# Nanobody changes at a site on a DUF167 protein

A loop lysine, just past a pair of helical phenylalanines, marked the site studied on the DUF167 domain-containing protein of a Candidatus Helarchaeota archaeon. Nothing was measured experimentally; all structures and binding effects are computed predictions.

Target sequence: MTVIVKPRSKQVFITQVDPTTYEIAIKSKPEKGKANKEIIEELAKFFKTKKSQITILKGHKSRQKIIQIEDF

Starting nanobody: QVQLVESGGGLVRPGGSLRLSCAASGSTFNPLLMGWYRQAPGKQRELVARIRGDGRAGYADSVKGRFTISRDNAKNAVYLQMNSLKPEDTAVYYCNAVTGRVSGGDYWGQGTQVTVSS

Predicted structure:
């Protein structure tokens, strides 16, 4: 899936913008590590899966990321 | 605001089939995840199957190869085709939808009874 990140949000939410693309709003600043951790945590929560099943494949330093959710 | 309404439950003999349907009613609703859970008397509610908006599906091991989940995003509907039914599949089946919002999180249907008996 493609994930477009909105950092520094007051609210955490996820919107599906097309069949394979999601927009995620997170509270963390765009500093790498913090934002990526929060993205993984919130994806696990919303998709009801484990953090270990979520991998950022591409775009670790980008607002646009390619993310894999396994064990679906 | 949003109601999930299940249908298609009933009584069936072992080896039979049923198709459950669940449709959302209300305002604009675009869930990240839809699925089916079941609860037998005296047991905890358990995941049966779930499906993402892109059509990727996951199943409990106990139903793999027998059950198929599908989704119609235009109708905000989810379906569960249940084949080769066994007595241990007897339960109330609940439709679930997960929004992308922290507050208000999940929506649940009222449940539909599935009974598999001779």
């Amino acid at each position: 899936m493609t994930v477009i990140v909105k950092p520094r949000s007051k609210q955490v939410f996820i919107t599906q913008v097309d069949p394979t693309t999601y927009e995620i709003a997170i509270k963390s600043k765009p500093e790498k590590g913090k934002a990526n951790k929060e993205i993984i945590e919130e994806l696990a929560k919303f998709f009801k899966t484990k953090k270990s099943q979520i991998t950022i494949l591409k775009g670790h330093k980008s607002r646009q990321k390619i993310i894999q959710i396994e064990d679906f | 605001q949003v109601q999930l309404v299940e249908s298609g439950g009933g009584l069936v003999r072992p080896g039979g089939s049923l198709r459950l349907s669940c449709a959302a009613s209300g305002s604009t609703f675009n869930p990240l995840l839809m699925g089916w859970y079941r609860q037998a008397p005296g047991k905890q509610r358990e995941l049966v199957a779930r499906i993402r908006g892109d059509g990727r599906a996951g199943y409990a091991d106990s139903v793999k190869g027998r059950f198929t989940i599908s989704r119609d995003n235009a109708k905000n509907a989810v379906y569960l085709q249940m084949n080769s039914l066994k007595p241990e599949d007897t339960a109330v089946y609940y439709c679930n939808a997960v929004t992308g919002r922290v507050s208000g999180g999940d929506y649940w249907g009222q449940g539909t009874q599935v009974t598999v008996s001779s």

Numbering is sequential along each chain. In the starting binder, L32 and L33 of CDR1 covered target I14, Y22, F46, F47, K48 and F72. From CDR2, R50 hydrogen-bonded to the backbone of target F47 and K48, and R52 lay against F47 and F72. From CDR3, G100 paired with the backbone of target I14, and D106 formed a salt bridge with the loop lysine, K48.

## V98Y/V102L/D106G

The CDR3 mutant V98Y/V102L/D106G was computed to be strongly unfavorable relative to the start. Binder V98 and V102 had rested against target K48 and V12, respectively, and glycine could not replace the salt bridge from D106. Lost charge pairing or crowding by tyrosine may have contributed, but the mutant could not be placed reliably and the changes were not separated.

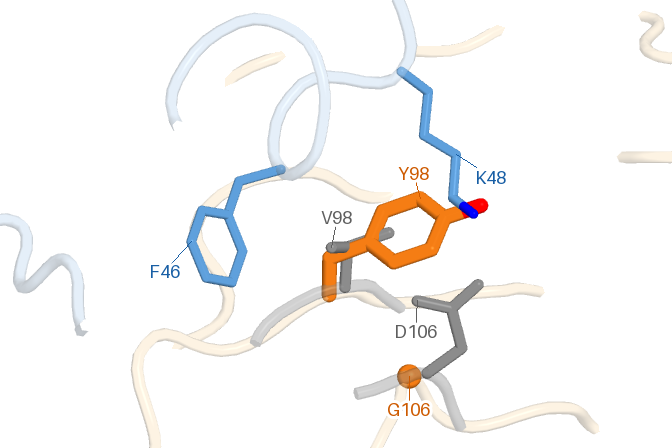
V98Y and D106G overlaid on the earlier pose near target F46 and K48, with old side chains gray, new ones orange and target residues blue. Only one of the repeated predictions is pictured each time, with dashes for its possible hydrogen bonds; a bond that most other predictions lack is treated as absent in the text.

## G53N

G53N in CDR2 was also computed to be strongly unfavorable. The glycine had only grazed target Q16, P19 and Y22. There may have been little room for a side chain, although no dependable complex emerged to confirm this.

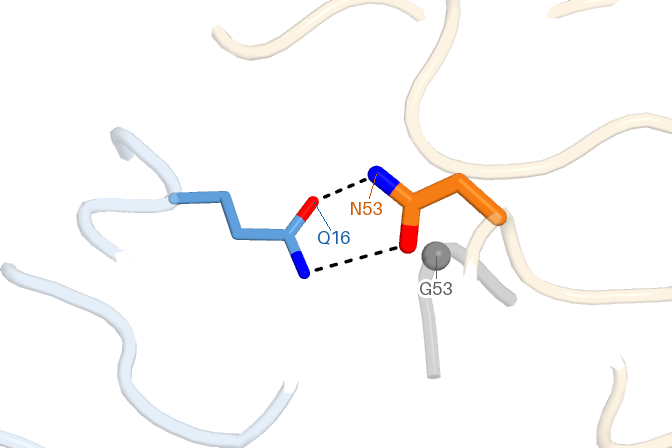
G53N beside target Q16.

## D54E

The computed effect of D54E in CDR2 was neutral, so the start remained the running best. Aspartate had scarcely reached target Q16, P19, T20 and Y22, whereas the longer glutamate hydrogen-bonded to Y22. Binder R50 and R52 also gained packing against target K48 and I69, respectively, without evident benefit.

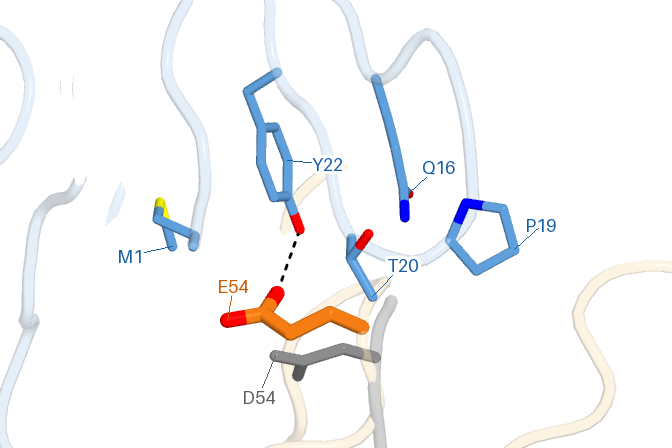
D54E with target Q16, P19, T20 and Y22.

## R50K/D54E

R50K/D54E was computed to be favorable and became the running best. Binder K50 retained the hydrogen bonds to the backbone of target F47 and K48 and also reached that of D71. E54 met target P19 and bonded to Y22, R52 gained a salt bridge with D71, and V98 lost contact with K48. Since D54E alone had been neutral, the gain pointed to lysine, whose compact charged tip may fit this backbone better, possibly with help from E54.

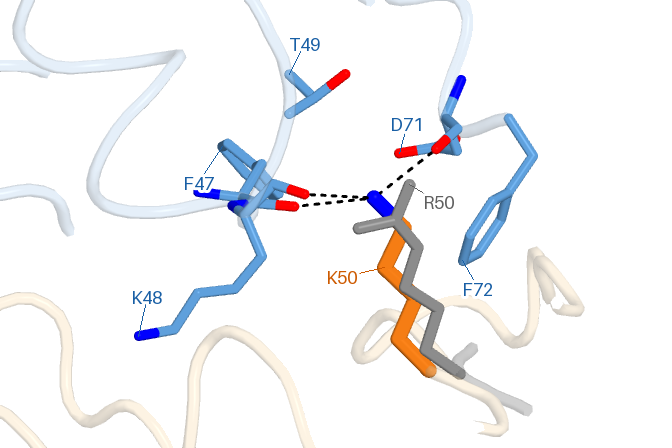
R50K among target F47, K48, D71 and F72.

## Y59R

Y59R made no appreciable computed difference and was not kept. Tyrosine and arginine alike only brushed target F72, consistent with a peripheral position in CDR2.

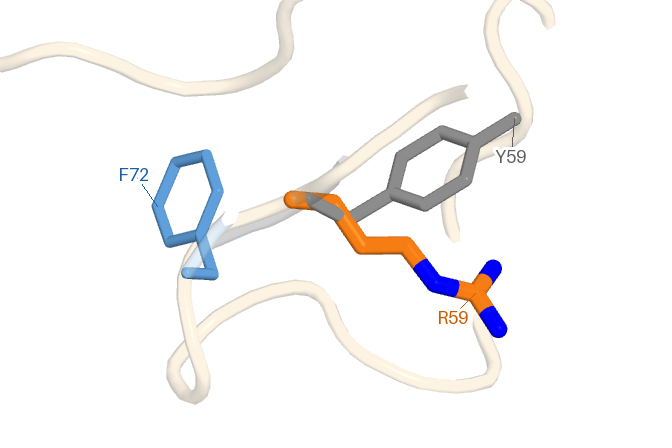
Y59R near target F72.

## L33G

In CDR1, L33G was computed to be highly unfavorable. The leucine had lain against target F47 and K48, and without it no reliable binding mode was found. Removing the side chain probably stripped nonpolar cover from the middle of the site.

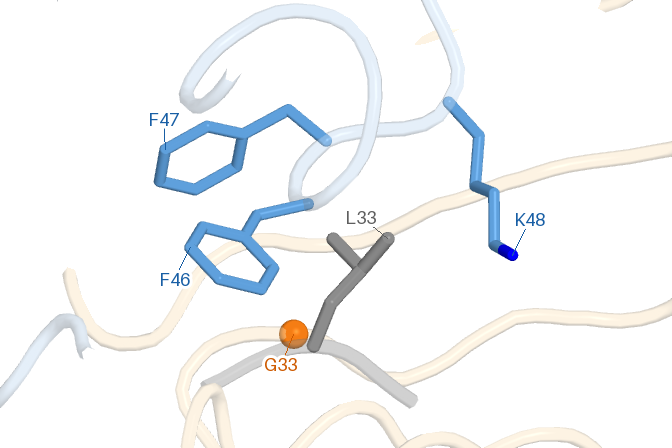
L33G with target F46, F47 and K48.

## P31L

P31L was computed to be strongly favorable and was carried forward with R50K/D54E. Neither residue at this CDR1 position touched the target consistently. The neighboring N30, however, gained hydrogen bonds to the backbone of target I14 and Q16 and packed against T15. Replacing the rigid proline may have let the loop settle along that strand. The gain came despite K50 losing its bond to the target D71 backbone and R52 losing its polar contacts with I69 and D71.

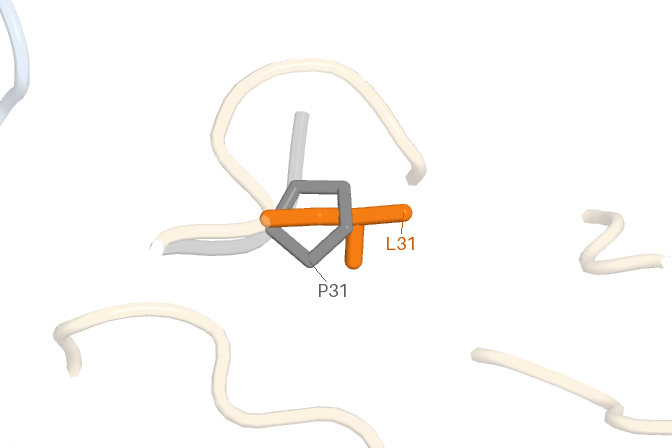
P31L, with no target residue close enough to be drawn.

## R52I/E54D

The CDR2 pair R52I/E54D was computed to be unfavorable and was dropped. Isoleucine preserved packing against target F47 and F72, while the shorter aspartate kept P19 but lost the hydrogen bond to Y22. Binder K50 also lost its bond to the F47 backbone. New hydrogen bonds from binder R56 and N96 apparently did not compensate, and neither change could be singled out.

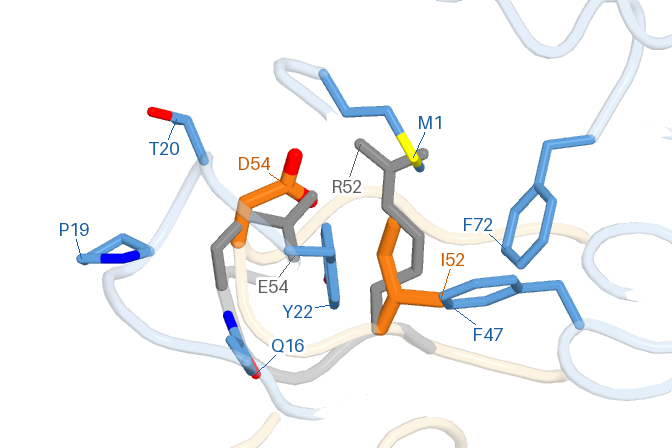
R52I and E54D with target P19, Y22, F47 and F72.

## L33G/T99S

A large unfavorable effect was computed for L33G/T99S, which yielded no trustworthy pose. Binder L33 had covered target F47, K48 and F72, whereas T99 in CDR3 had hardly reached I14. The earlier L33G result suggested that losing leucine was enough to explain this.

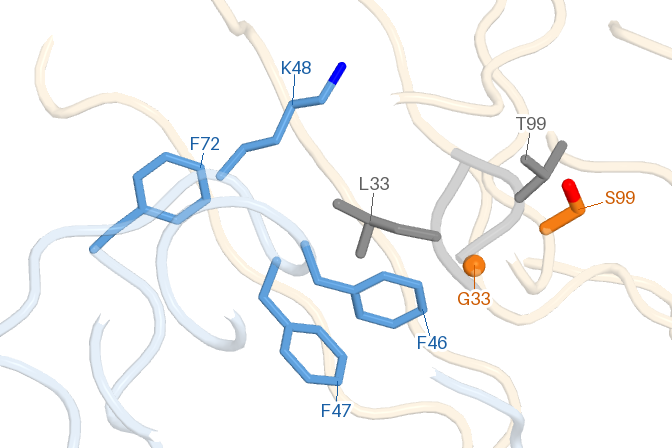
L33G and T99S with target F46, F47, K48 and F72.

## K50R

The reversion K50R was computed to be strongly unfavorable. In the running best, lysine bonded to the backbone of target F47 and K48 and formed a salt bridge with D71. Arginine kept only the K48 bond and packing against F72. Positive charge alone therefore seemed insufficient, with the broad guanidinium group fitting less well than an ammonium group.

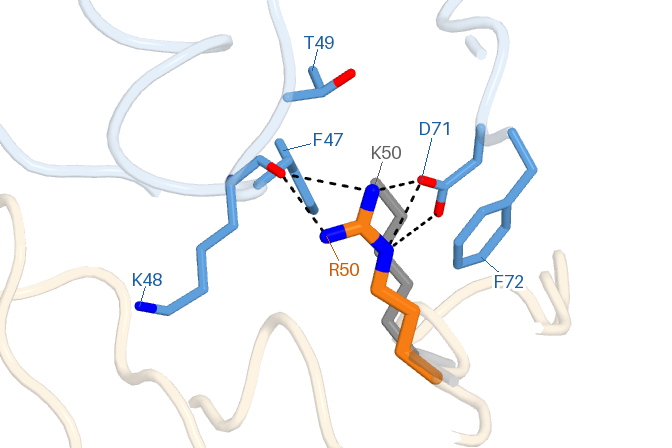
K50R among target F47, K48, D71 and F72.

## L32V/A57R/R101L

L32V/A57R/R101L, spanning all three CDRs, was computed to be favorable and became the running best. The smaller V32 kept target I14 and Y22 and exchanged F46 for F47. Binder position 57 still only skimmed F72, and the faint contacts of position 101 shifted from F46 to V12, F13 and I14. Elsewhere, binder E54, V98 and S103 gained packing against target Y22, K48 and V12, respectively, while N30 lost its Q16 bond. The interface may have settled more closely, but no single change could be credited.

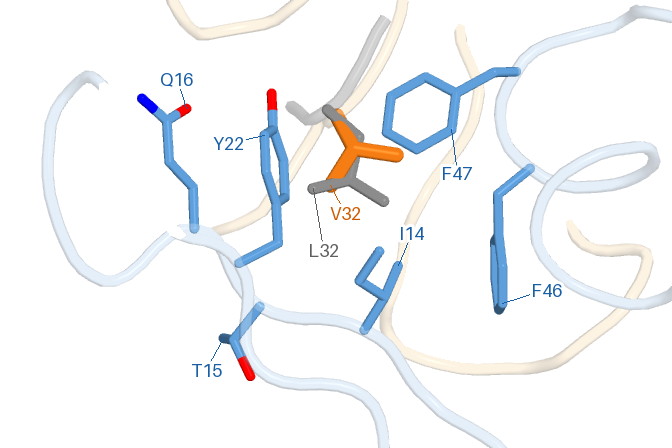
L32V with target I14, Y22, F46 and F47.

## K50Y/G100Q

K50Y/G100Q was computed to be highly unfavorable, and its placement was uncertain. Tyrosine could not reproduce the lysine's salt bridge with target D71, and glutamine added bulk where G100 had paired with the I14 backbone. Either could have been responsible.

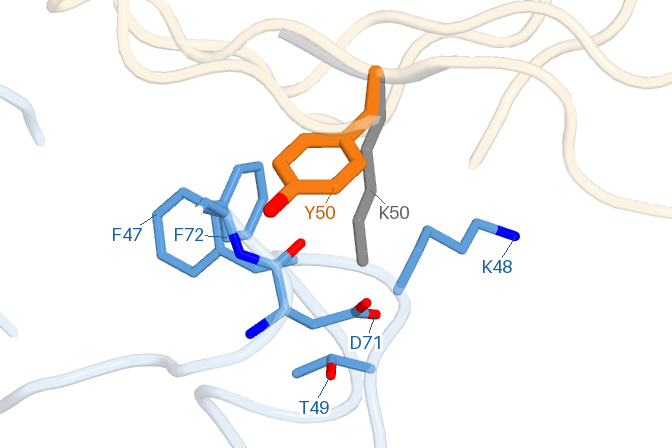
K50Y overlaid on the earlier pose near target F47, K48, D71 and F72.

## V32M/N96Y

For V32M/N96Y, the computed effect was strongly unfavorable. Methionine kept target I14 and F47 but traded Y22 for F46, while Y96 in CDR3 pressed against K48, which asparagine had scarcely touched. Binder E54 lost its packing against Y22, as did V98 against K48. The larger side chains may have displaced their neighbors, though their separate roles were unresolved.

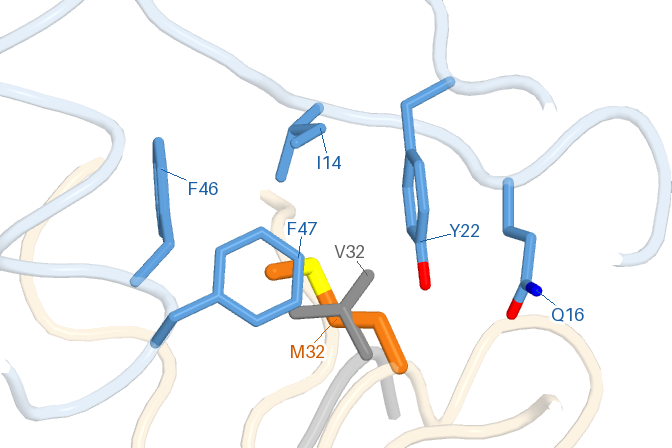
V32M with target I14, Y22, F46 and F47.

## G100Y

G100Y alone was computed to be strongly unfavorable. Its backbone hydrogen bond to target I14 survived, but binder N30 lost its own bond to I14, and V32 and V98 lost contact with F47 and K48, respectively. The aromatic ring probably kept the surrounding loops from seating closely.

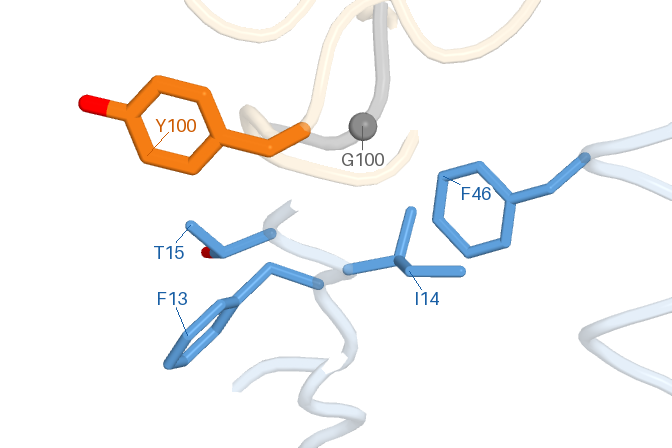
G100Y beside target F13, I14, T15 and F46.

## V102I

V102I in CDR3 was computed to be neutral and was not retained. Both side chains made only glancing contact with target V12 and F46, so the extra carbon apparently found little to cover.

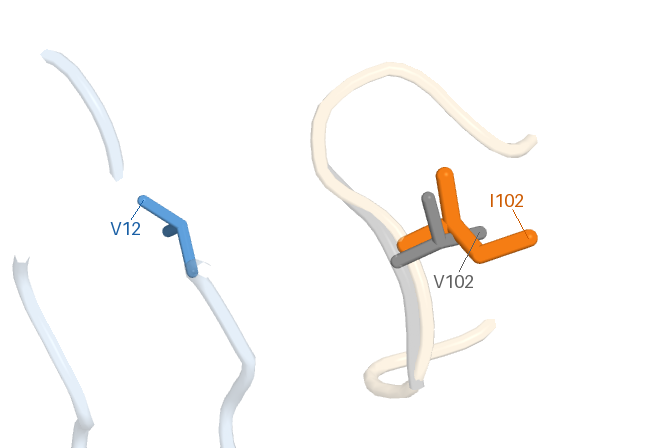
V102I near target V12.

## K50S/V98L/G100P

K50S/V98L/G100P was computed to be strongly unfavorable, with no credible complex. Serine lacked the reach and charge that K50 had offered target D71, and leucine enlarged a side chain already against F46 and K48. Proline constrained the backbone that had paired with target I14 and removed its amide hydrogen. Any of these could have contributed.

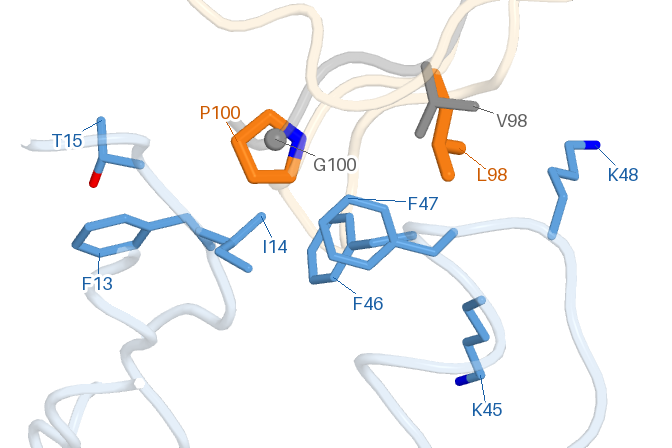
G100P and V98L overlaid on the earlier pose near target I14, F46 and K48.

## The resulting design

The best design overall carried P31L/L32V/R50K/D54E/A57R/R101L. It was computed to be far more favorable than the start, with a confidently predicted interface.

Final sequence: QVQLVESGGGLVRPGGSLRLSCAASGSTFNLVLMGWYRQAPGKQRELVAKIRGEGRRGYADSVKGRFTISRDNAKNAVYLQMNSLKPEDTAVYYCNAVTGLVSGGDYWGQGTQVTVSS

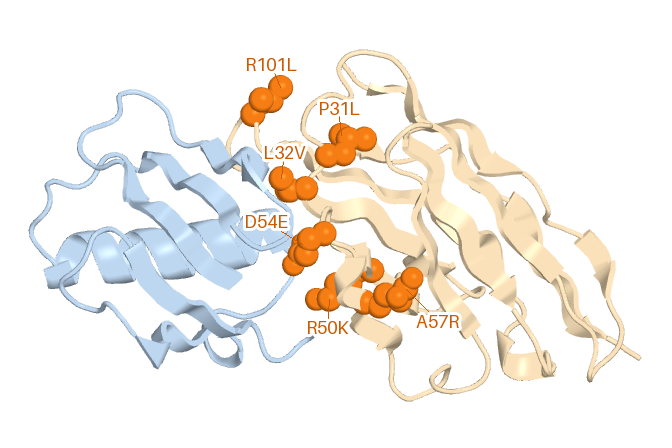
The whole final complex, with the target pale blue, the binder pale orange and side chains that differ from the start as orange spheres.

## What this target wants from a binder

The predictions favored nonpolar cover over target I14, Y22, F47 and F72, supplied by leucine at binder position 33 and a modest aliphatic residue at 32. They favored lysine specifically at 50, facing target D71 and the backbone of F47 and K48. Along the target strand, binder G100 and N30 bonded to the I14 backbone, with leucine preferred over proline at 31. The best design also paired binder R52 with target F47 and F72, E54 with Y22, and V98 and D106 with K48, although no individual benefit was established for these.

The predictions disfavored removing the L33 side chain, restoring arginine at 50, and replacing glycine with asparagine at 53 or tyrosine at 100. Combinations that added bulk at 32, 96 or 98 also fared poorly, while single changes at the peripheral positions 59 and 102 offered no predicted gain.